# Mutational analysis of an antibody Fv against an IPT/TIG domain-containing protein

The target was an IPT/TIG domain-containing protein from an unclassified Streptomyces.

Target sequence: MPASHPAGDARDTPCSHGTRTTHGPTHHYTYLAVPAVSSLNPSSGPALGGTAVTLTGSGLTYADEVRFGSVPVPFTAVSDTQIIAVAPAGVPGTVTVVVRTPAGTASGIPYQYVT

Starting Fv: VH: EVQLQQPGPVLVKPGASVRMSCKASGYTFTNSVMNWVKQSHGKSLEWIGIILPFDDVTKYNQKFKGKATLTVDTSSSTAYMELNSLTSEDSAVYYCTRYFYSYRRGRIYEYWGQGTSVTVSS VL: DVVLTQTPLSLPVNIGDQASISCKSTKSLLKFGGATQLDWYLQKPGQSPQLLIYLVSKRASGVPDRFSGSGSGTDFTLKISRVEAEDLGVYYCFQEGNPSTFGSGTKLEIK

Structure prediction before any mutation:
């Protein structure tokens, strides 16, 4: 009989309803919503970096990483729907902004570096 | 040169409100988060909240929700904090501060106003 | 709220001594793939605080290399390799969170 929960043996499909957490043997599980980002404001800025950007979405309360392309940046979670992050230096062109929480990763939102 | 200018000391009565300014110059006001910090006499610093002037997004320390209101006027490059329903526990120095990233040099600058001293006295 | 406890509360030194200041948090500040957002400030007498160290170990602009920061998780340290008169004042650690919080403070003073 295959175990439904072994590390390295299970083919896990990401849960679309969030990640469960356990609080000792007698407590309820806490569900975390899968993160999503729907917009950036502004969606562009100088290649030198330093622009503060509002990320709007859902499931953002427990964000533990924000990246512009491959570069992690300083950020603060304002609410479950908003993060303020500071764009790093980059090269002119477009990068993908990524937010990670314990429940998963939100990506696919472009940010444009301009000269 | 970056400057954050704050008004000098104010004396206010209990129960009143006070609105203090933080006038920014030497950078693009709308691109940087403005923070506000409280320092009571002989005590550590307390973070009040932030505002992003670009879109007015705010985040407050829960302790200061209902007490402090952060706003900006982008036409004058000025951030404001209003404190309502003042008590003696609101007597403190209040700083505005701005983070500045210089990725060209790989370092952060952080600029602070000189602080506004608020004294609440009957 | 994350509480940052600094030790010692007062640190008397002679000019030229090495100084070491501890900051301990009630919650791990580790990030998966991201940088830990822990900073150090100096407030000299009669002045606004000034940033010394950000992201645990990075010196802010204009900060001499005699200042260094280190640590991870819950335990962080600021070191001054050779104390100068201009280093005297109160040192605070700071963490980004909900809410962001400052440490209790460490006063660096001459013996």
């Amino acid at each position: 009989m295959p175990a439904s929960h072994p590390a390295g043996d299970a083919r896990d499909t990401p849960c679309s309803h969030g990640t469960r957490t356990t609080h000792g043997p007698t407590h309820h599980y806490t569900y975390l919503a899968v993160p999503a980002v729907s917009s950036l404001n502004p969606s562009s800025g100088p290649a030198l970096g330093g622009t503060a950007v509002t990320l709007t979405g859902s499931g953002l309360t427990y964000a533990d990483e924000v990246r512009f392309g491959s570069v992690p940046v300083p950020f603060t979670a304002v609410s479950d729907t908003q993060i303020i992050a500071v764009a790093p230096a980059g090269v002119p062109g477009t990068v993908t902004v990524v937010v990670r929480t314990p429940a998963g990763t939100a990506s696919g939102i472009p940010y444009q570096y301009v000269t | 040169e970056v400057q954050l200018q704050q008004p000098g000391p104010v004396l206010v009565k209990p129960g009143a409100s006070v609105r203090m300014s933080c006038k920014a110059s030497g950078y693009t006001f709308t691109n940087s988060v403005m923070n506000w910090v409280k320092q009571s006499h002989g005590k550590s610093l307390e973070w009040i909240g932030i505002i992003l002037p670009f879109d007015d997004v705010t985040k407050y320390n829960q302790k200061f929700k209902g007490k402090a209101t952060l706003t900006v006027d982008t036409s004058s490059s000025t951030a404001y904090m209003e404190l309502n329903s003042l008590t003696s526990e609101d007597s403190a120095v209040y700083y505005c501060t701005r983070y500045f990233y210089s990725y060209r040099r790989g370092r952060i600058y952080e600029y602070w106003g000189q602080g506004t001293s608020v004294t609440v006295s009957s | 709220d994350v509480v940052l406890t600094q030790t010692p509360l007062s640190l008397p030194v002679n000019i030229g001594d090495q100084a070491s200041i501890s900051c301990k948090s009630t919650k791990s500040l580790l990030k998966f793939g991201g940088a830990t957002q822990l900073d150090w400030y100096l407030q000299k007498p009669g002045q606004s605080p000034q940033l010394l160290i950000y992201l645990v170990s990075k010196r802010a602009s204009g900060v001499p290399d005699r200042f260094s920061g280190s640590g991870s998780g819950t335990d962080f340290t600021l070191k001054i390799s050779r104390v100068e008169a201009e280093d005297l004042g109160v040192y605070y650690c700071f963490q980004e969170g909900n809410p962001s919080t400052f440490g209790s403070g460490t006063k660096l003073e001459i013996k």

All structures and effects on binding described here were computed rather than measured.

## 1. HC D55N

In the heavy chain (HC; each chain numbered sequentially), D55N altered a CDR-H2 aspartate that hydrogen-bonded to target T54. Predicted binding was greatly reduced relative to the starting design, which remained the baseline. The mutant could not be placed reliably on the target. Because asparagine is similar in size but neutral, the bond may have depended on the carboxylate being a strong acceptor.

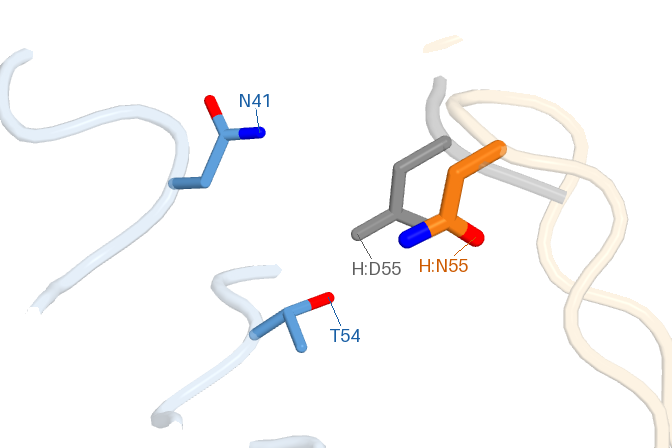
HC D55N beside target N41 and T54, with the old side chain in gray, the new one in orange and target residues in blue. Each close-up shows one of several predicted models, with close polar atoms joined by dashes; some don't hold up in repeat predictions, and the text doesn't count them.

## 2. HC K59Y

HC K59Y replaced a lysine that hydrogen-bonded to target T76 and the backbone of A77 while resting against A77 and V78. The mutant ranked far lower and was discarded. Its binding geometry was uncertain, but a rigid aromatic ring probably could not mimic a flexible chain that lay along the target strand and donated bonds from its tip.

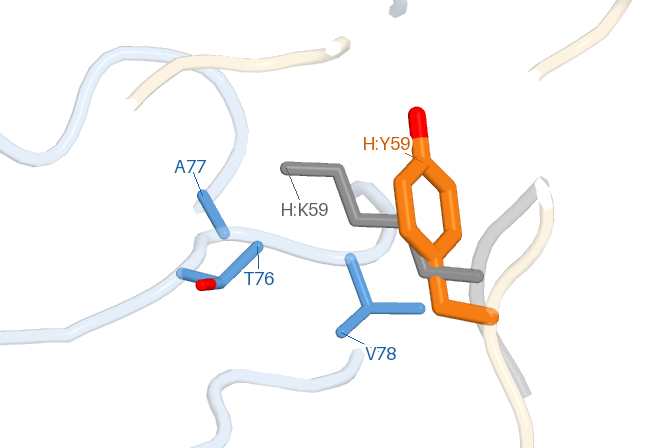
HC K59Y with target T76, A77 and V78.

## 3. HC K59D

HC K59D exchanged the same lysine, with its contacts to target T76, A77 and V78, for a short acidic residue. This was a much poorer predicted binder, so lysine stayed. No dependable complex emerged. Aspartate lacks both the reach and the donor group of lysine, and together with tyrosine it suggested a need for a long, flexible amine.

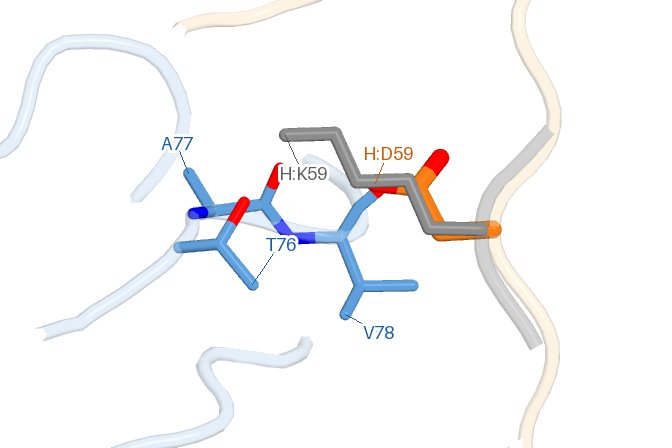
HC K59D overlaid on the baseline pose, with target T76, A77 and V78.

## 4. HC T58E

HC T58E introduced a charge where threonine had only grazed target V78. The modelled interaction became much weaker, and the mutation was dropped. The mutant had no well-defined position on the target, and so marginal a contact did not explain the loss. Threonine may instead have supported the conformation of CDR-H2.

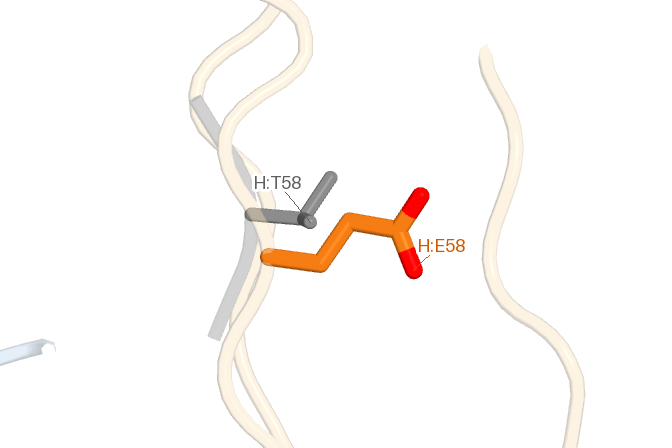
HC T58E, with no target residue near enough to be drawn.

## 5. HC V57G

HC V57G removed a side chain nestled against target V78, Q82 and I84. The mutant was expected to be a far weaker binder and was set aside. Although its contacts could not be assigned with confidence, glycine presumably left this largely hydrophobic patch uncovered and may have loosened the loop.

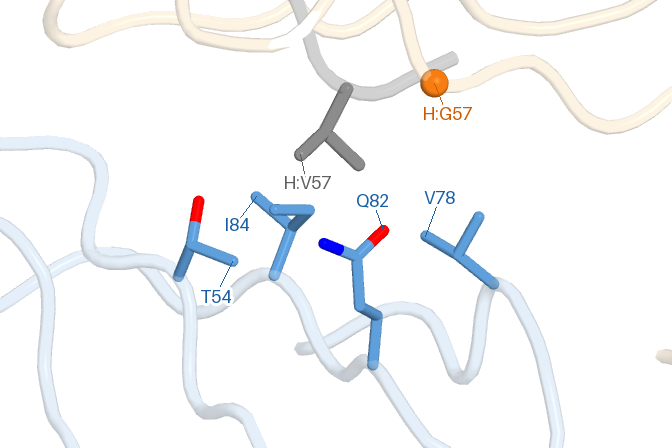
HC V57G with target T54, V78, Q82 and I84.

## 6. HC F54W

HC F54W enlarged an aromatic ring that lay against target N41 and P42. Predicted binding fell sharply, and the baseline was retained. No reliable binding mode was found. The indole was plausibly too bulky for the space beside these residues.

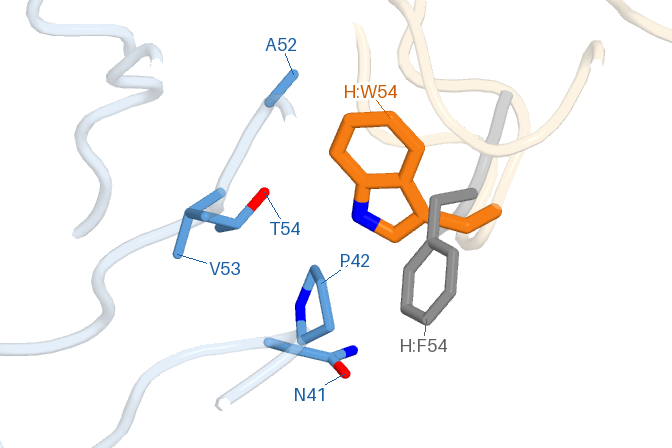
HC F54W overlaid on the baseline pose, with target N41, P42, A52, V53 and T54.

## 7. HC I50T

HC I50T put a smaller, polar residue in place of an isoleucine that lightly touched target T76 and I84. The mutant ranked far below the baseline and was not kept. Its placement was unresolved, and the slight original contacts offered little explanation. Isoleucine may have provided hydrophobic support within the Fv.

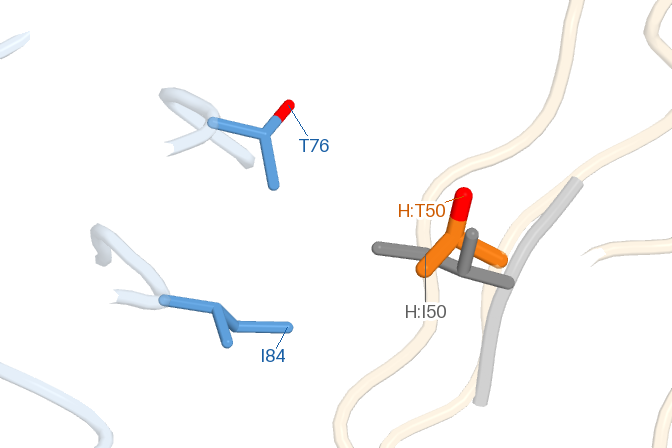
HC I50T with target T76 and I84.

## 8. LC Q37L

In the light chain (LC), Q37L replaced a CDR-L1 glutamine that hydrogen-bonded to the backbone of target F75. The result was a much poorer predicted binder, and glutamine was retained. The complex could not be modelled confidently. Leucine's side chain cannot form hydrogen bonds, so it probably left a polar backbone group without a partner.

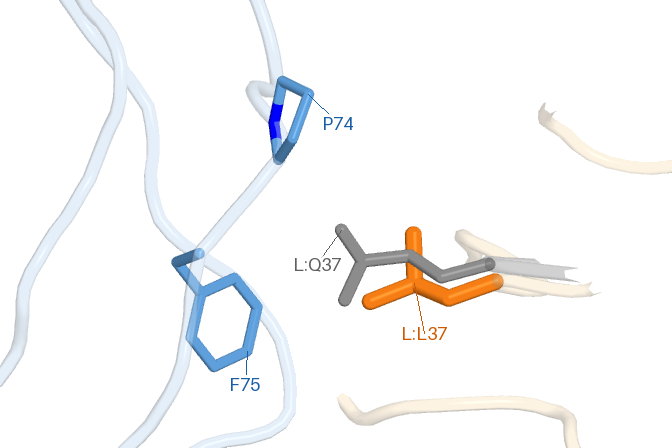
LC Q37L overlaid on the baseline pose, with target P74 and F75.

## 9. LC E96N

LC E96N shortened and neutralized a CDR-L3 glutamate that both pressed against and hydrogen-bonded to target T76. Predicted binding was reduced, and the mutation was rejected. The new contacts were uncertain, but asparagine may have been too short, or too weak an acceptor, to preserve the bond.

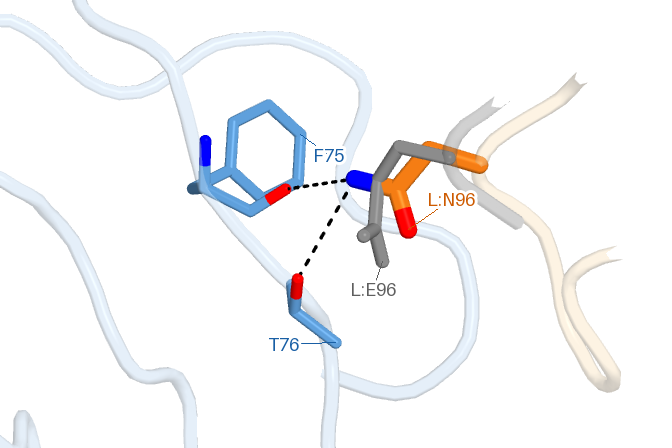
LC E96N with target F75 and T76.

## 10. HC Y103W

HC Y103W changed a CDR-H3 tyrosine that sat against target L48 and G49. Predicted binding was essentially unchanged, so the baseline kept tyrosine. Tryptophan still leaned on target L48, suggesting that either ring could cover this leucine and that extra bulk added little.

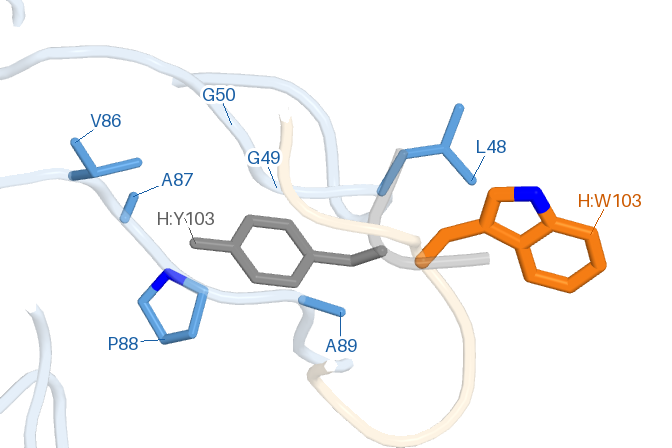
HC Y103W with target residues including L48, G49 and A89.

## 11. HC T58S

HC T58S removed a methyl group from the threonine at the fringe of target V78. The mutant ranked far lower and was discarded. It yielded no trustworthy arrangement, and direct contacts again failed to explain the effect. Since serine and glutamate both lack threonine's β-branch, that feature may have helped position the neighbouring HC V57 and K59.

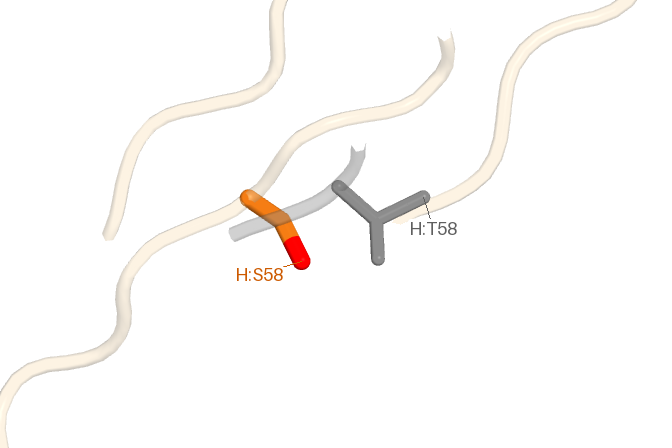
HC T58S, with no target residue within drawing distance.

## 12. LC G33R

LC G33R added a long, basic side chain where glycine had only skimmed target E65 and R100. The modelled interaction became stronger, and this mutant became the baseline. In a shifted pose, LC R33 lay against target R100, despite their like charges, and hydrogen-bonded to the backbone of target T101. LC G34 gained a backbone-to-backbone hydrogen bond with target D64, while LC F32 lost its packing against target R100. The gains apparently outweighed both that loss and any repulsion.

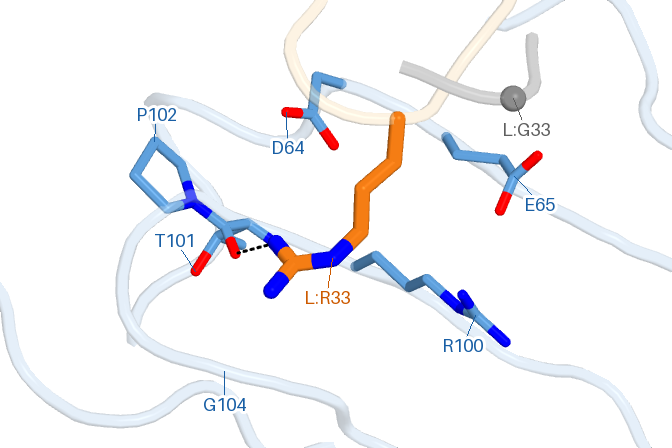
LC G33R with target residues including D64, E65, R100 and T101.

## 13. HC V57I

HC V57I extended by one carbon the valine that contacted target V78, Q82 and I84. The mutant was expected to be a weaker binder, so valine stayed. Isoleucine still met target V78 and Q82, but reached T54 in place of I84. Taken with the glycine result, this suggested a patch closely matched to the size of valine.

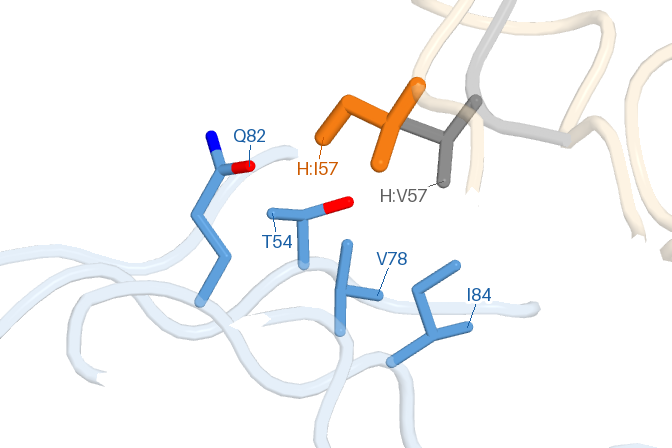
HC V57I with target T54, V78, Q82 and I84.

## 14. LC F32Y

LC F32Y added a hydroxyl to a residue that now only brushed target D64. The mutant ranked about level with the baseline and was not adopted. The pose moved, and the LC Y32 backbone hydrogen-bonded to target D64, while LC R33 lost its bond to target T101. These changes may have cancelled out.

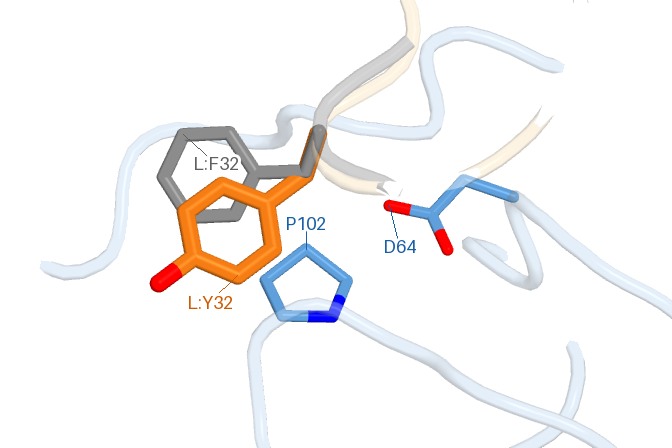
LC F32Y with target D64 and P102.

## 15. HC F54N

HC F54N substituted a small amide for the ring resting on target N41 and P42. Predicted binding improved, and the mutation joined LC G33R in the baseline. HC N54 formed a hydrogen bond to target N41 in place of the earlier packing. A compact polar partner seemed to suit this site better than aromatic bulk, consistent with the tryptophan result.

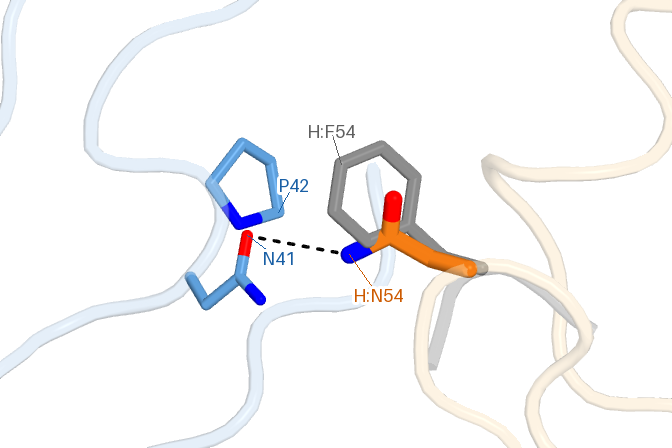
HC F54N with target N41 and P42.

## 16. HC N31Y

HC N31Y replaced a CDR-H1 asparagine that contacted target T51 and shared a backbone-to-backbone hydrogen bond with target A52. The mutant was a better predicted binder and was carried forward. The pose adjusted, and tyrosine preserved both interactions while also reaching target P42. Aromatic rings pack well against proline, and this one may have covered surface vacated by HC F54, although it was tested only alongside HC N54.

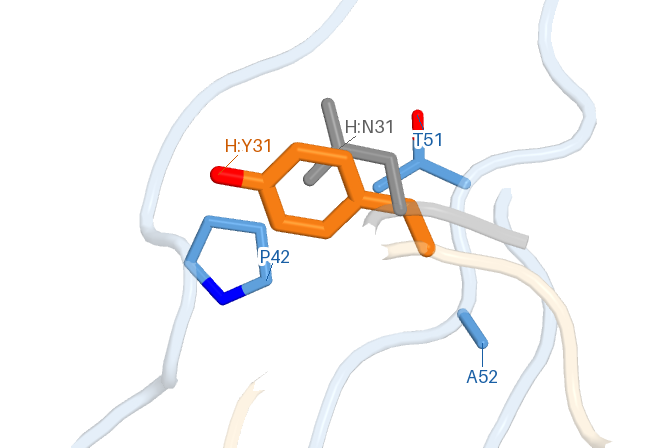
HC N31Y with target P42, T51 and A52.

## The final design and the target's preferences

The best design combined LC G33R, HC F54N and HC N31Y. It ranked far higher than the starting Fv, and its interface was predicted with confidence.

Final Fv: VH: EVQLQQPGPVLVKPGASVRMSCKASGYTFTYSVMNWVKQSHGKSLEWIGIILPNDDVTKYNQKFKGKATLTVDTSSSTAYMELNSLTSEDSAVYYCTRYFYSYRRGRIYEYWGQGTSVTVSS VL: DVVLTQTPLSLPVNIGDQASISCKSTKSLLKFRGATQLDWYLQKPGQSPQLLIYLVSKRASGVPDRFSGSGSGTDFTLKISRVEAEDLGVYYCFQEGNPSTFGSGTKLEIK

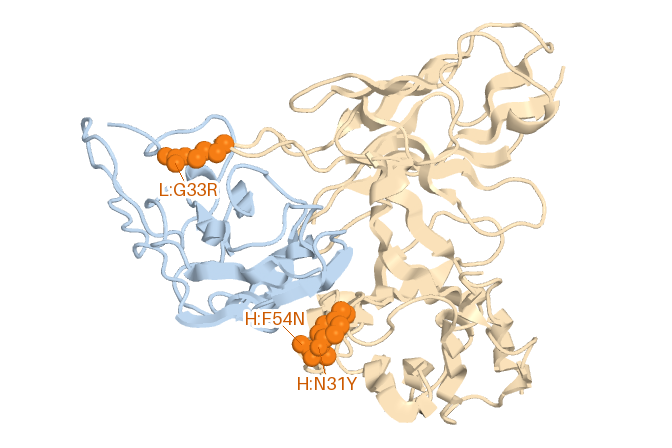
The final complex, with the target in pale blue, the Fv in pale orange and side chains that differ from the start as orange spheres.

The predictions favored an interface built around the target's F75–V78 strand and nearby T54 and I84. CDR-H2 carried much of it, with a carboxylate at HC 55, a valine-sized hydrophobe at HC 57 and lysine's long donor side chain at HC 59. LC Q37 and E96 supplied further hydrogen bonds to the same strand. HC I50 and T58 were also preferred despite scant contact, possibly as structural supports.

Around this core, the predictions favored a small amide at HC 54 facing target N41, an aromatic ring at HC 31 against target P42 and T51, and arginine at LC 33 alongside target R100. HC 103 and LC 32 each tolerated the alternative aromatic residue tested. The changes to avoid, on this computed evidence, were replacing the core hydrogen-bonding side chains, resizing HC V57, enlarging the ring at HC 54, and trimming HC I50 or T58.